# A helical minibinder against a Bacillota GNAT-like domain

The starting design was a 93-residue helical minibinder, set against a GNAT-like C-terminal domain-containing protein from Bacillota. Every structure and binding outcome described here came from prediction, and none from experiment.

Target sequence: MEAFDIPALHALCIELSIPGPAAEACLAQAASAQAAPLLRHIPALLDASRAEAAMRELQAKCAPLSPNGLLELAVLLSAALEARKHYAARGVPDDVYLATMGCFSRFLNETHRWTGRWQFDRGFWVWRQLCGRLLRLGTLEFEALPLPAELAGPLGAAAGAPALSVHIPGDAMCMPETLHASYARRADFFARDGALPLTYCRTWLLSPRVKELLPPGSGIRNFMEDYTLADWDPDDNSGRLWLFGAPGIPDAALPERTSLQRGAKELLLQGKPLGSGLGLLKL

Starting design: MSRSSRRRRLQRKLQELYQKHPDALARLFWMFRMYDMSYEMSKREQLGMIEVQYEAVKKALERLPDEDDPEEREVLEEAKELLQEMIEDIKRR

Structure prediction before any mutation:
Amino acid sequence: MEAFDIPALHALCIELSIPGPAAEACLAQAASAQAAPLLRHIPALLDASRAEAAMRELQAKCAPLSPNGLLELAVLLSAALEARKHYAARGVPDDVYLATMGCFSRFLNETHRWTGRWQFDRGFWVWRQLCGRLLRLGTLEFEALPLPAELAGPLGAAAGAPALSVHIPGDAMCMPETLHASYARRADFFARDGALPLTYCRTWLLSPRVKELLPPGSGIRNFMEDYTLADWDPDDNSGRLWLFGAPGIPDAALPERTSLQRGAKELLLQGKPLGSGLGLLKL
Amino acid sequence: MSRSSRRRRLQRKLQELYQKHPDALARLFWMFRMYDMSYEMSKREQLGMIEVQYEAVKKALERLPDEDDPEEREVLEEAKELLQEMIEDIKRR
Repeated sequence: MEAFDIPALHALCIELSIPGPAAEACLAQAASAQAAPLLRHIPALLDASRAEAAMRELQAKCAPLSPNGLLELAVLLSAALEARKHYAARGVPDDVYLATMGCFSRFLNETHRWTGRWQFDRGFWVWRQLCGRLLRLGTLEFEALPLPAELAGPLGAAAGAPALSVHIPGDAMCMPETLHASYARRADFFARDGALPLTYCRTWLLSPRVKELLPPGSGIRNFMEDYTLADWDPDDNSGRLWLFGAPGIPDAALPERTSLQRGAKELLLQGKPLGSGLGLLKL
Repeated sequence: MSRSSRRRRLQRKLQELYQKHPDALARLFWMFRMYDMSYEMSKREQLGMIEVQYEAVKKALERLPDEDDPEEREVLEEAKELLQEMIEDIKRR
């Protein structure tokens, strides 16, 4: 690629429901003289063996030029245009491609809700979607990877074995039927010789401490029911961001709009992190 | 200091930095996101991405005129220190 395909990029922004102000700024960045040389990073971003390193190189170039991440976003959405061909060649349906690339709009909206600004801050993550390592299959996302060595002991499996890491998008619908439809769909893409890889999830949504705050039948409880807890980290407090969205607000000022927020706020005021769990999917 | 105590201390320092420098929230947001996603990223990947941000902050400090923005200099110096501590914490995991 020698220049951005602005009409194609604009059409993709519409298909992915990129928020108007972010799309406008992103397209303006794509038209700038500083942007075109960055297109050279795209082939490596689409290659699973090179994508992570390529993302680090792109971020190193973009951080000084565009602190809000919208130049980086312009390059990544242009990579997404090319990734569509790779998805099709792999036999991935186009509705799965669109669902998977929906992460761009989701991340922009999350950051805008938390900061009031249109910024793209998830470039370090989305190389997974661009190279096809991570797919959104219904309400959940699945990342195919060799099992990390640090998880082998707790999960009772071999380091480097084929595995699926489950990720929960912020817009996930955690009803039993929608969750189970997602797990069932993973077989269509990842079963080998009739067997699924070991499937695990590491999240604050599996914390035993969070479980104690939840009524029976809640969506989070439904999610937990499908996992065997293999380990947990009682000192992890990453769930604070997800539940409250405002890392600068003191604990005493956190909102109390839901029973989960009220219970979590009480824990935080006692100096107790929400924790996180490592679960092995039973299904 | 234990690994769990260090991690809680760094989480509190990140929270305090956000409270102290609300106008710098955008720049600090990236550091918080990458550190806080430790349950979703491998140690190697997390180190690589955080090291990119550490180097970017160092370069920003080298370019910042001494007299132009004392608040921005303070924010970048604190961000640099925190990124260095995050790198050390992740290495110990």

The binder used three helices and a loop. On helix 1, Arg7 and Arg8 formed salt bridges with the target's aspartate cluster at 233, 235 and 236. Helix 2 laid Phe29 against target Thr111, Trp114 and Thr115, while Met37 and Met41 in the following loop covered target Phe124 and Trp125. Helix 3 ran past target Glu52, Arg56 and Arg128.

Each trial was compared with the reference, meaning the best design up to that point.

## Trial 1: R33A

Arg33, on binder helix 2, lay against target Phe124 and Leu241, close to the like charge of target Arg122. Replacing it with alanine weakened the modelled interaction. Ala33 kept only the Leu241 contact, the binder shifted, and helix 1 lost salt bridges to the target. The arginine's packing probably outweighed any repulsion.

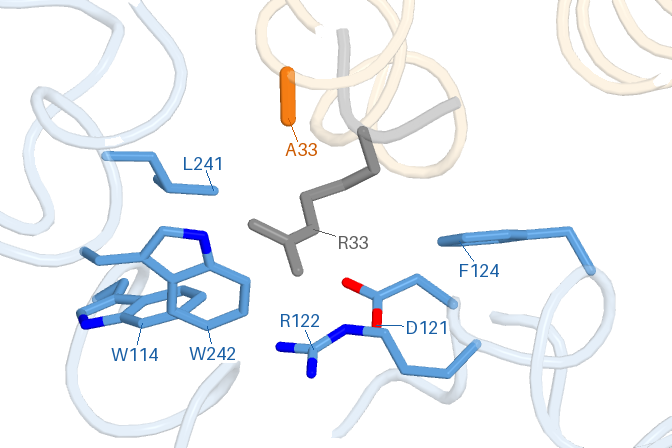
R33A with surrounding target residues including Arg122, Phe124 and Leu241, showing the old side chain in gray, the new one in orange and the target in blue. Here and below, any dashes link polar atoms that lie close in one sampled model; some don't hold up in repeat predictions, and the text doesn't count them.

## Trial 2: R44K

On binder helix 3, Arg44 paired with target Glu52 and sat near target Arg56. Lysine was predicted to be tolerated, with little change, and the reference stayed. Lys44 made no consistent target contact, suggesting that this salt bridge contributed little.

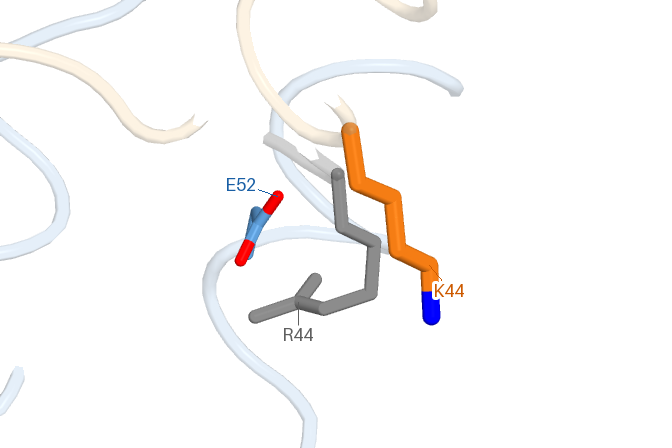
R44K beside target Glu52.

## Trial 3: K43Y

The neighbouring binder residue, Lys43, had no persistent contact with the target. Tyrosine here was predicted to be very damaging. It only grazed target Glu150, while binder Phe29 lost target Trp114 and binder Tyr39 lost target Ser238. The local contacts did not explain so large an effect.

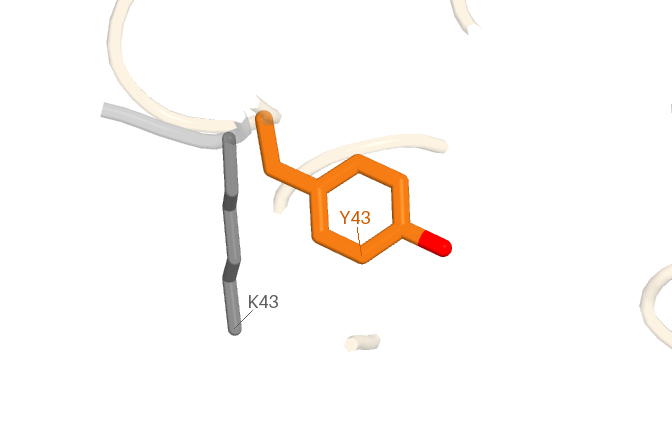
K43Y, with no target residue near enough to be drawn.

## Trial 4: F29N and M41L

Binder Phe29 rested on target Thr111, Trp114, Thr115 and Asp121, and binder Met41 on target Phe124 and Trp125. Together, the mutations were predicted to impair binding. Leu41 kept both aromatic partners, whereas Asn29 made only a hydrogen bond to Asp121. Losing the broad phenyl ring was a plausible cause, though this trial could not separate the two changes.

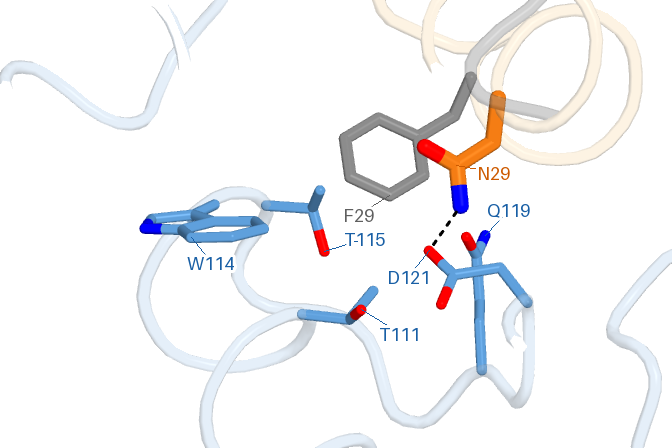
F29N among target Thr111, Trp114, Thr115, Gln119 and Asp121.

## Trial 5: R44Y

This mutation replaced binder Arg44, the partner of target Glu52, with an aromatic residue. The modelled interaction became much weaker. Tyr44 contacted target Glu52 and Arg56, hydrogen bonding to the latter, but binder Tyr18, Met49 and Val52 each lost a contact. Since lysine had given up the salt bridge harmlessly, the rigid ring or the missing positive charge was the likelier problem.

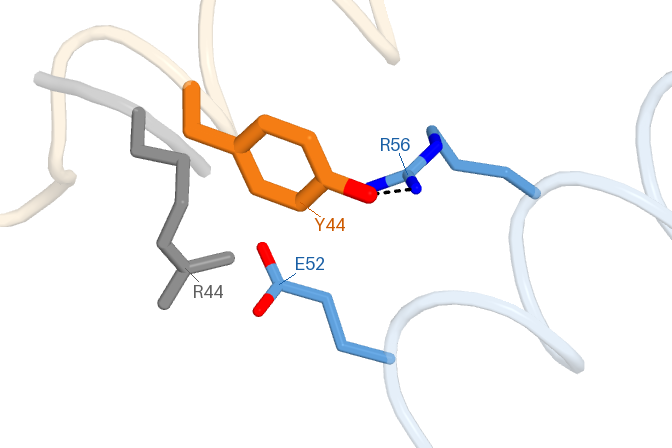
R44Y with target Glu52 and Arg56.

## Trial 6: M34P

Met34, near the end of binder helix 2, touched target Phe124. Proline was predicted to improve binding, and this variant became the reference. Pro34 retained Phe124, and binder Trp30 gained target Ala63. Proline restricts the backbone and often bends a helix, so it may have helped shape the approach to the loop.

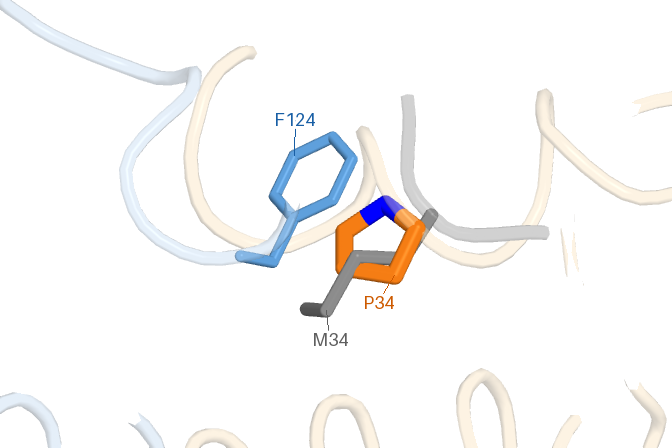
M34P next to target Phe124.

## Trial 7: R27E and G48A

Both binder positions were marginal: Arg27 on helix 2 brushed target Gln119, and Gly48 on helix 3 brushed target Arg56. The pair was predicted to be severely damaging. No reliable binding mode emerged, leaving no new contacts to interpret. The charge reversal, the added methyl group or both could have been responsible.

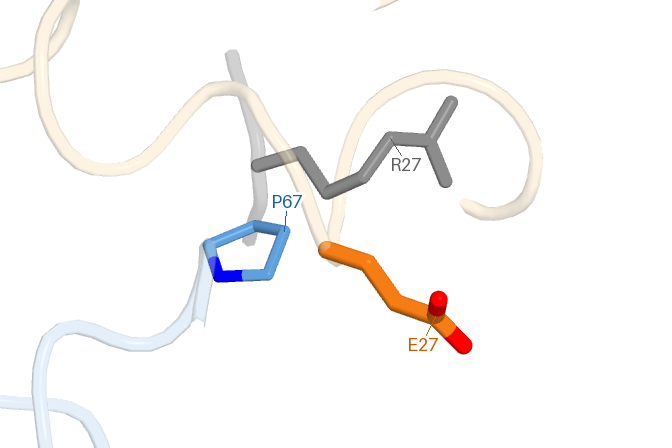
R27E near target Pro67, with the variant superimposed on the reference pose.

## Trial 8: P34A

Binder Pro34, lying against target Phe124, was changed to alanine. This greatly weakened the modelled interaction. Ala34 had no stable target contact, the binder moved, and its Ala26 and Phe29 lost partners. Alanine offered neither methionine's reach nor proline's backbone constraint, which may explain why it fared poorly.

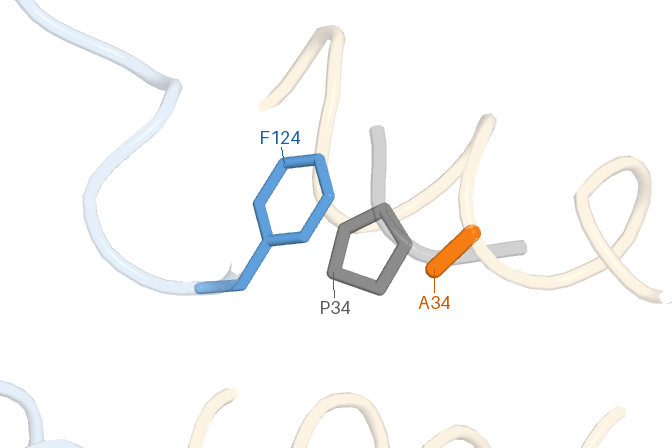
P34A beside target Phe124.

## Trial 9: E45T

Glu45, on binder helix 3, formed a salt bridge with target Arg128 but also pressed against the like-charged target Glu52. Threonine was predicted to be advantageous and was carried forward. Thr45 hydrogen bonded to target Glu52 and Arg56, and binder Trp30 gained target Asn68, Gly69 and Gln119. Exchanging repulsion for hydrogen bonds may have helped, even though binder Arg44 lost its salt bridge and Pro34 its Phe124 contact.

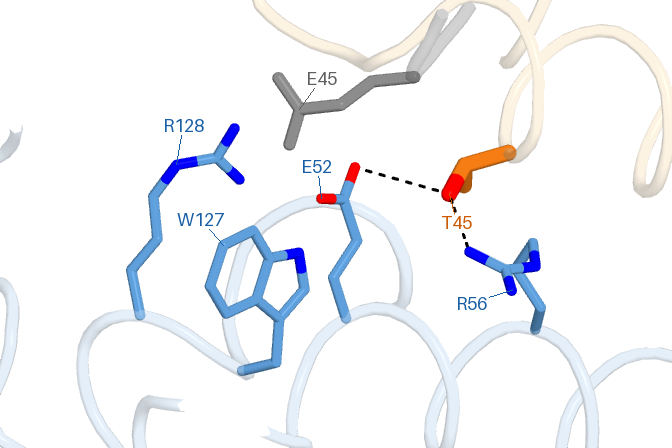
E45T among target Glu52, Arg56, Trp127 and Arg128.

## Trial 10: R33A

In the new reference, binder Arg33 lay against target Asp121 and Phe124, still near target Arg122. Here, alanine was predicted to impair binding severely. Ala33 scarcely reached Asp121 or Phe124, and binder Arg8, Gln19 and Phe29 also lost contacts. As in trial 1, the long side chain seemed to help seat the binder.

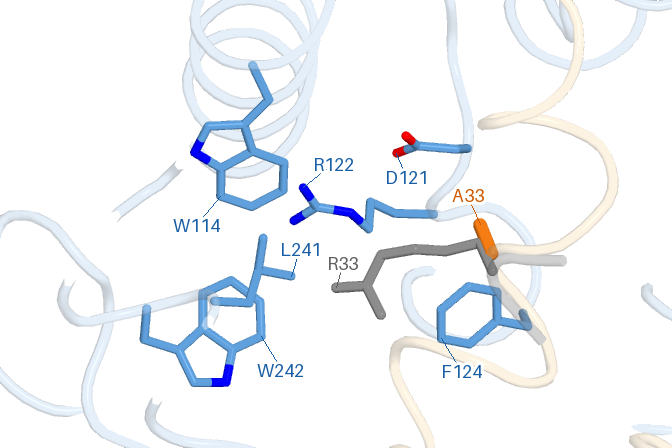
R33A with target residues including Asp121, Arg122 and Phe124.

## Trial 11: M41L and T45E

Binder Met41 now touched only target Phe124, while binder Thr45 hydrogen bonded to target Glu52 and Arg56. With both mutations, the modelled interaction grew stronger, giving a new reference. Leu41 covered target Phe124 and Trp125. The restored Glu45 paired with target Arg128 and hydrogen bonded to target Trp127.

This design differed from that of trial 6 only by M41L, so leucine appeared beneficial alongside Glu45, perhaps because its compact, branched shape suited the two rings. Leu41 with Thr45 was never tested.

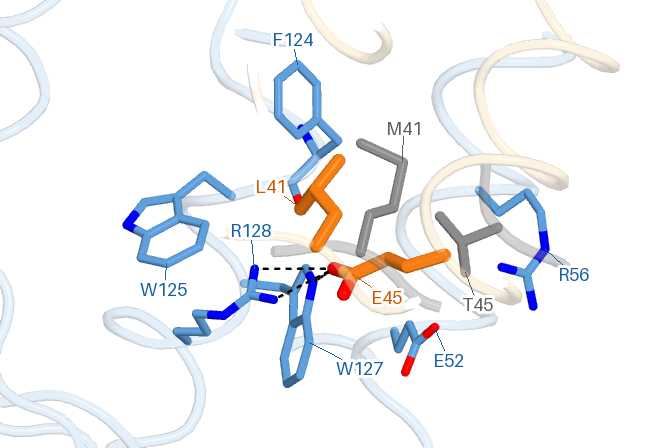
M41L and T45E with target Glu52, Arg56, Phe124, Trp125, Trp127 and Arg128.

## Trial 12: Q15E

Gln15, on binder helix 1, made only glancing contact with target Arg240 and the loop from Pro247 to Ile249. Glutamate left predicted binding essentially unchanged and was not kept. It did form a salt bridge with Arg240 and a hydrogen bond to the backbone of target Gly248. The cost of taking a charge out of water may have offset these gains.

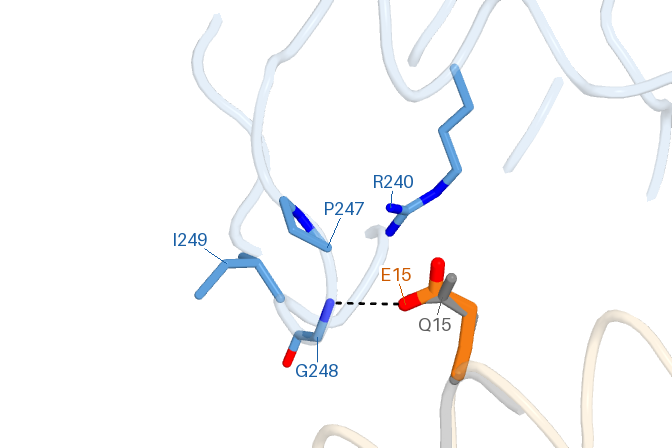
Q15E near target Arg240, Pro247, Gly248 and Ile249.

## Trial 13: L25A and L41F

Binder Leu25, on helix 2, sat against target Pro247, and binder Leu41 against target Phe124 and Trp125. The combination made the modelled interaction far weaker. Ala25 hardly reached Pro247, Phe41 kept only Trp125, and binder Phe29 and Trp30 lost contacts. Both sites seemed to fit less well, but neither mutation could be blamed individually.

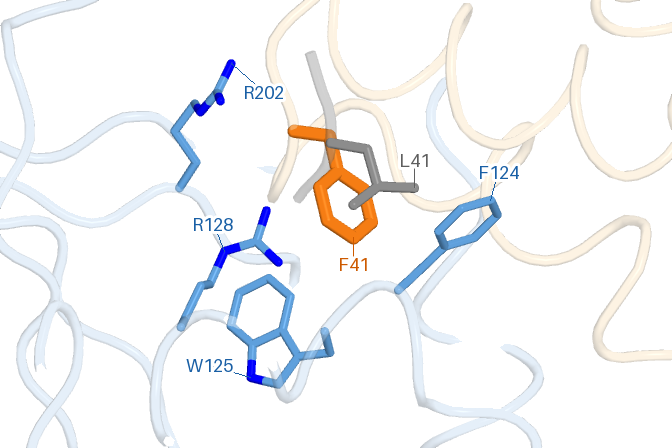
L41F with target Phe124, Trp125, Arg128 and Arg202.

## Trial 14: E45L

Binder Glu45 contacted target Glu52, Trp127 and Arg128. Leucine in its place was predicted to be highly damaging. The variant had no dependable bound arrangement. Glutamate and threonine could both hydrogen bond in this charged patch, so a purely nonpolar side chain probably left the target's polar groups unsatisfied.

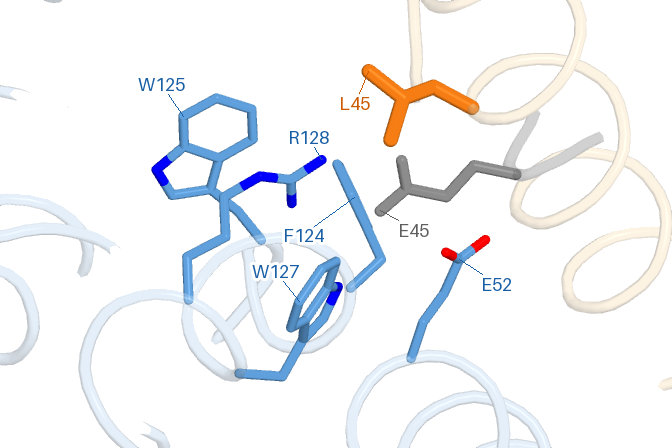
E45L near target Glu52, Trp127 and Arg128, with the variant superimposed on the reference pose.

## The final design

The best design overall came from trial 11 and differed from the start by just M34P and M41L. Its interface was modelled with confidence, and its predicted binding was far stronger than that of the starting design.

Final sequence: MSRSSRRRRLQRKLQELYQKHPDALARLFWMFRPYDMSYELSKREQLGMIEVQYEAVKKALERLPDEDDPEEREVLEEAKELLQEMIEDIKRR

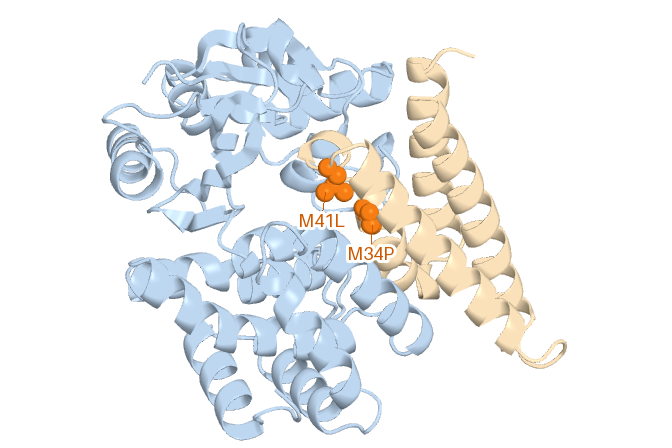
The whole final complex, with the target in pale blue, the binder in pale orange and the side chains that differ from the start as orange spheres.

## What the target wants

The predictions favored close packing around target Phe124 and Trp125, supplied by binder Arg33, Pro34, Met37 and Leu41. They preferred long arginine to alanine at 33, proline to methionine or alanine at 34, and leucine to methionine at 41. Nearby, binder Phe29 covered the target's Trp114 patch and Trp30 reached its Pro67 loop, although neither was tested alone.

At the polar edges, binder position 45 favored a hydrogen-bonding residue such as glutamate or threonine, and 44 accepted either arginine or lysine. Binder Arg7 and Arg8 matched the target's aspartates but were never varied. An extra salt bridge from position 15 brought no predicted gain.

The predictions argued against alanine at binder positions 33 or 34, tyrosine at 43 or 44, and leucine at 45. They also disfavored F29N with M41L, R27E with G48A, and L25A with L41F, though only as pairs.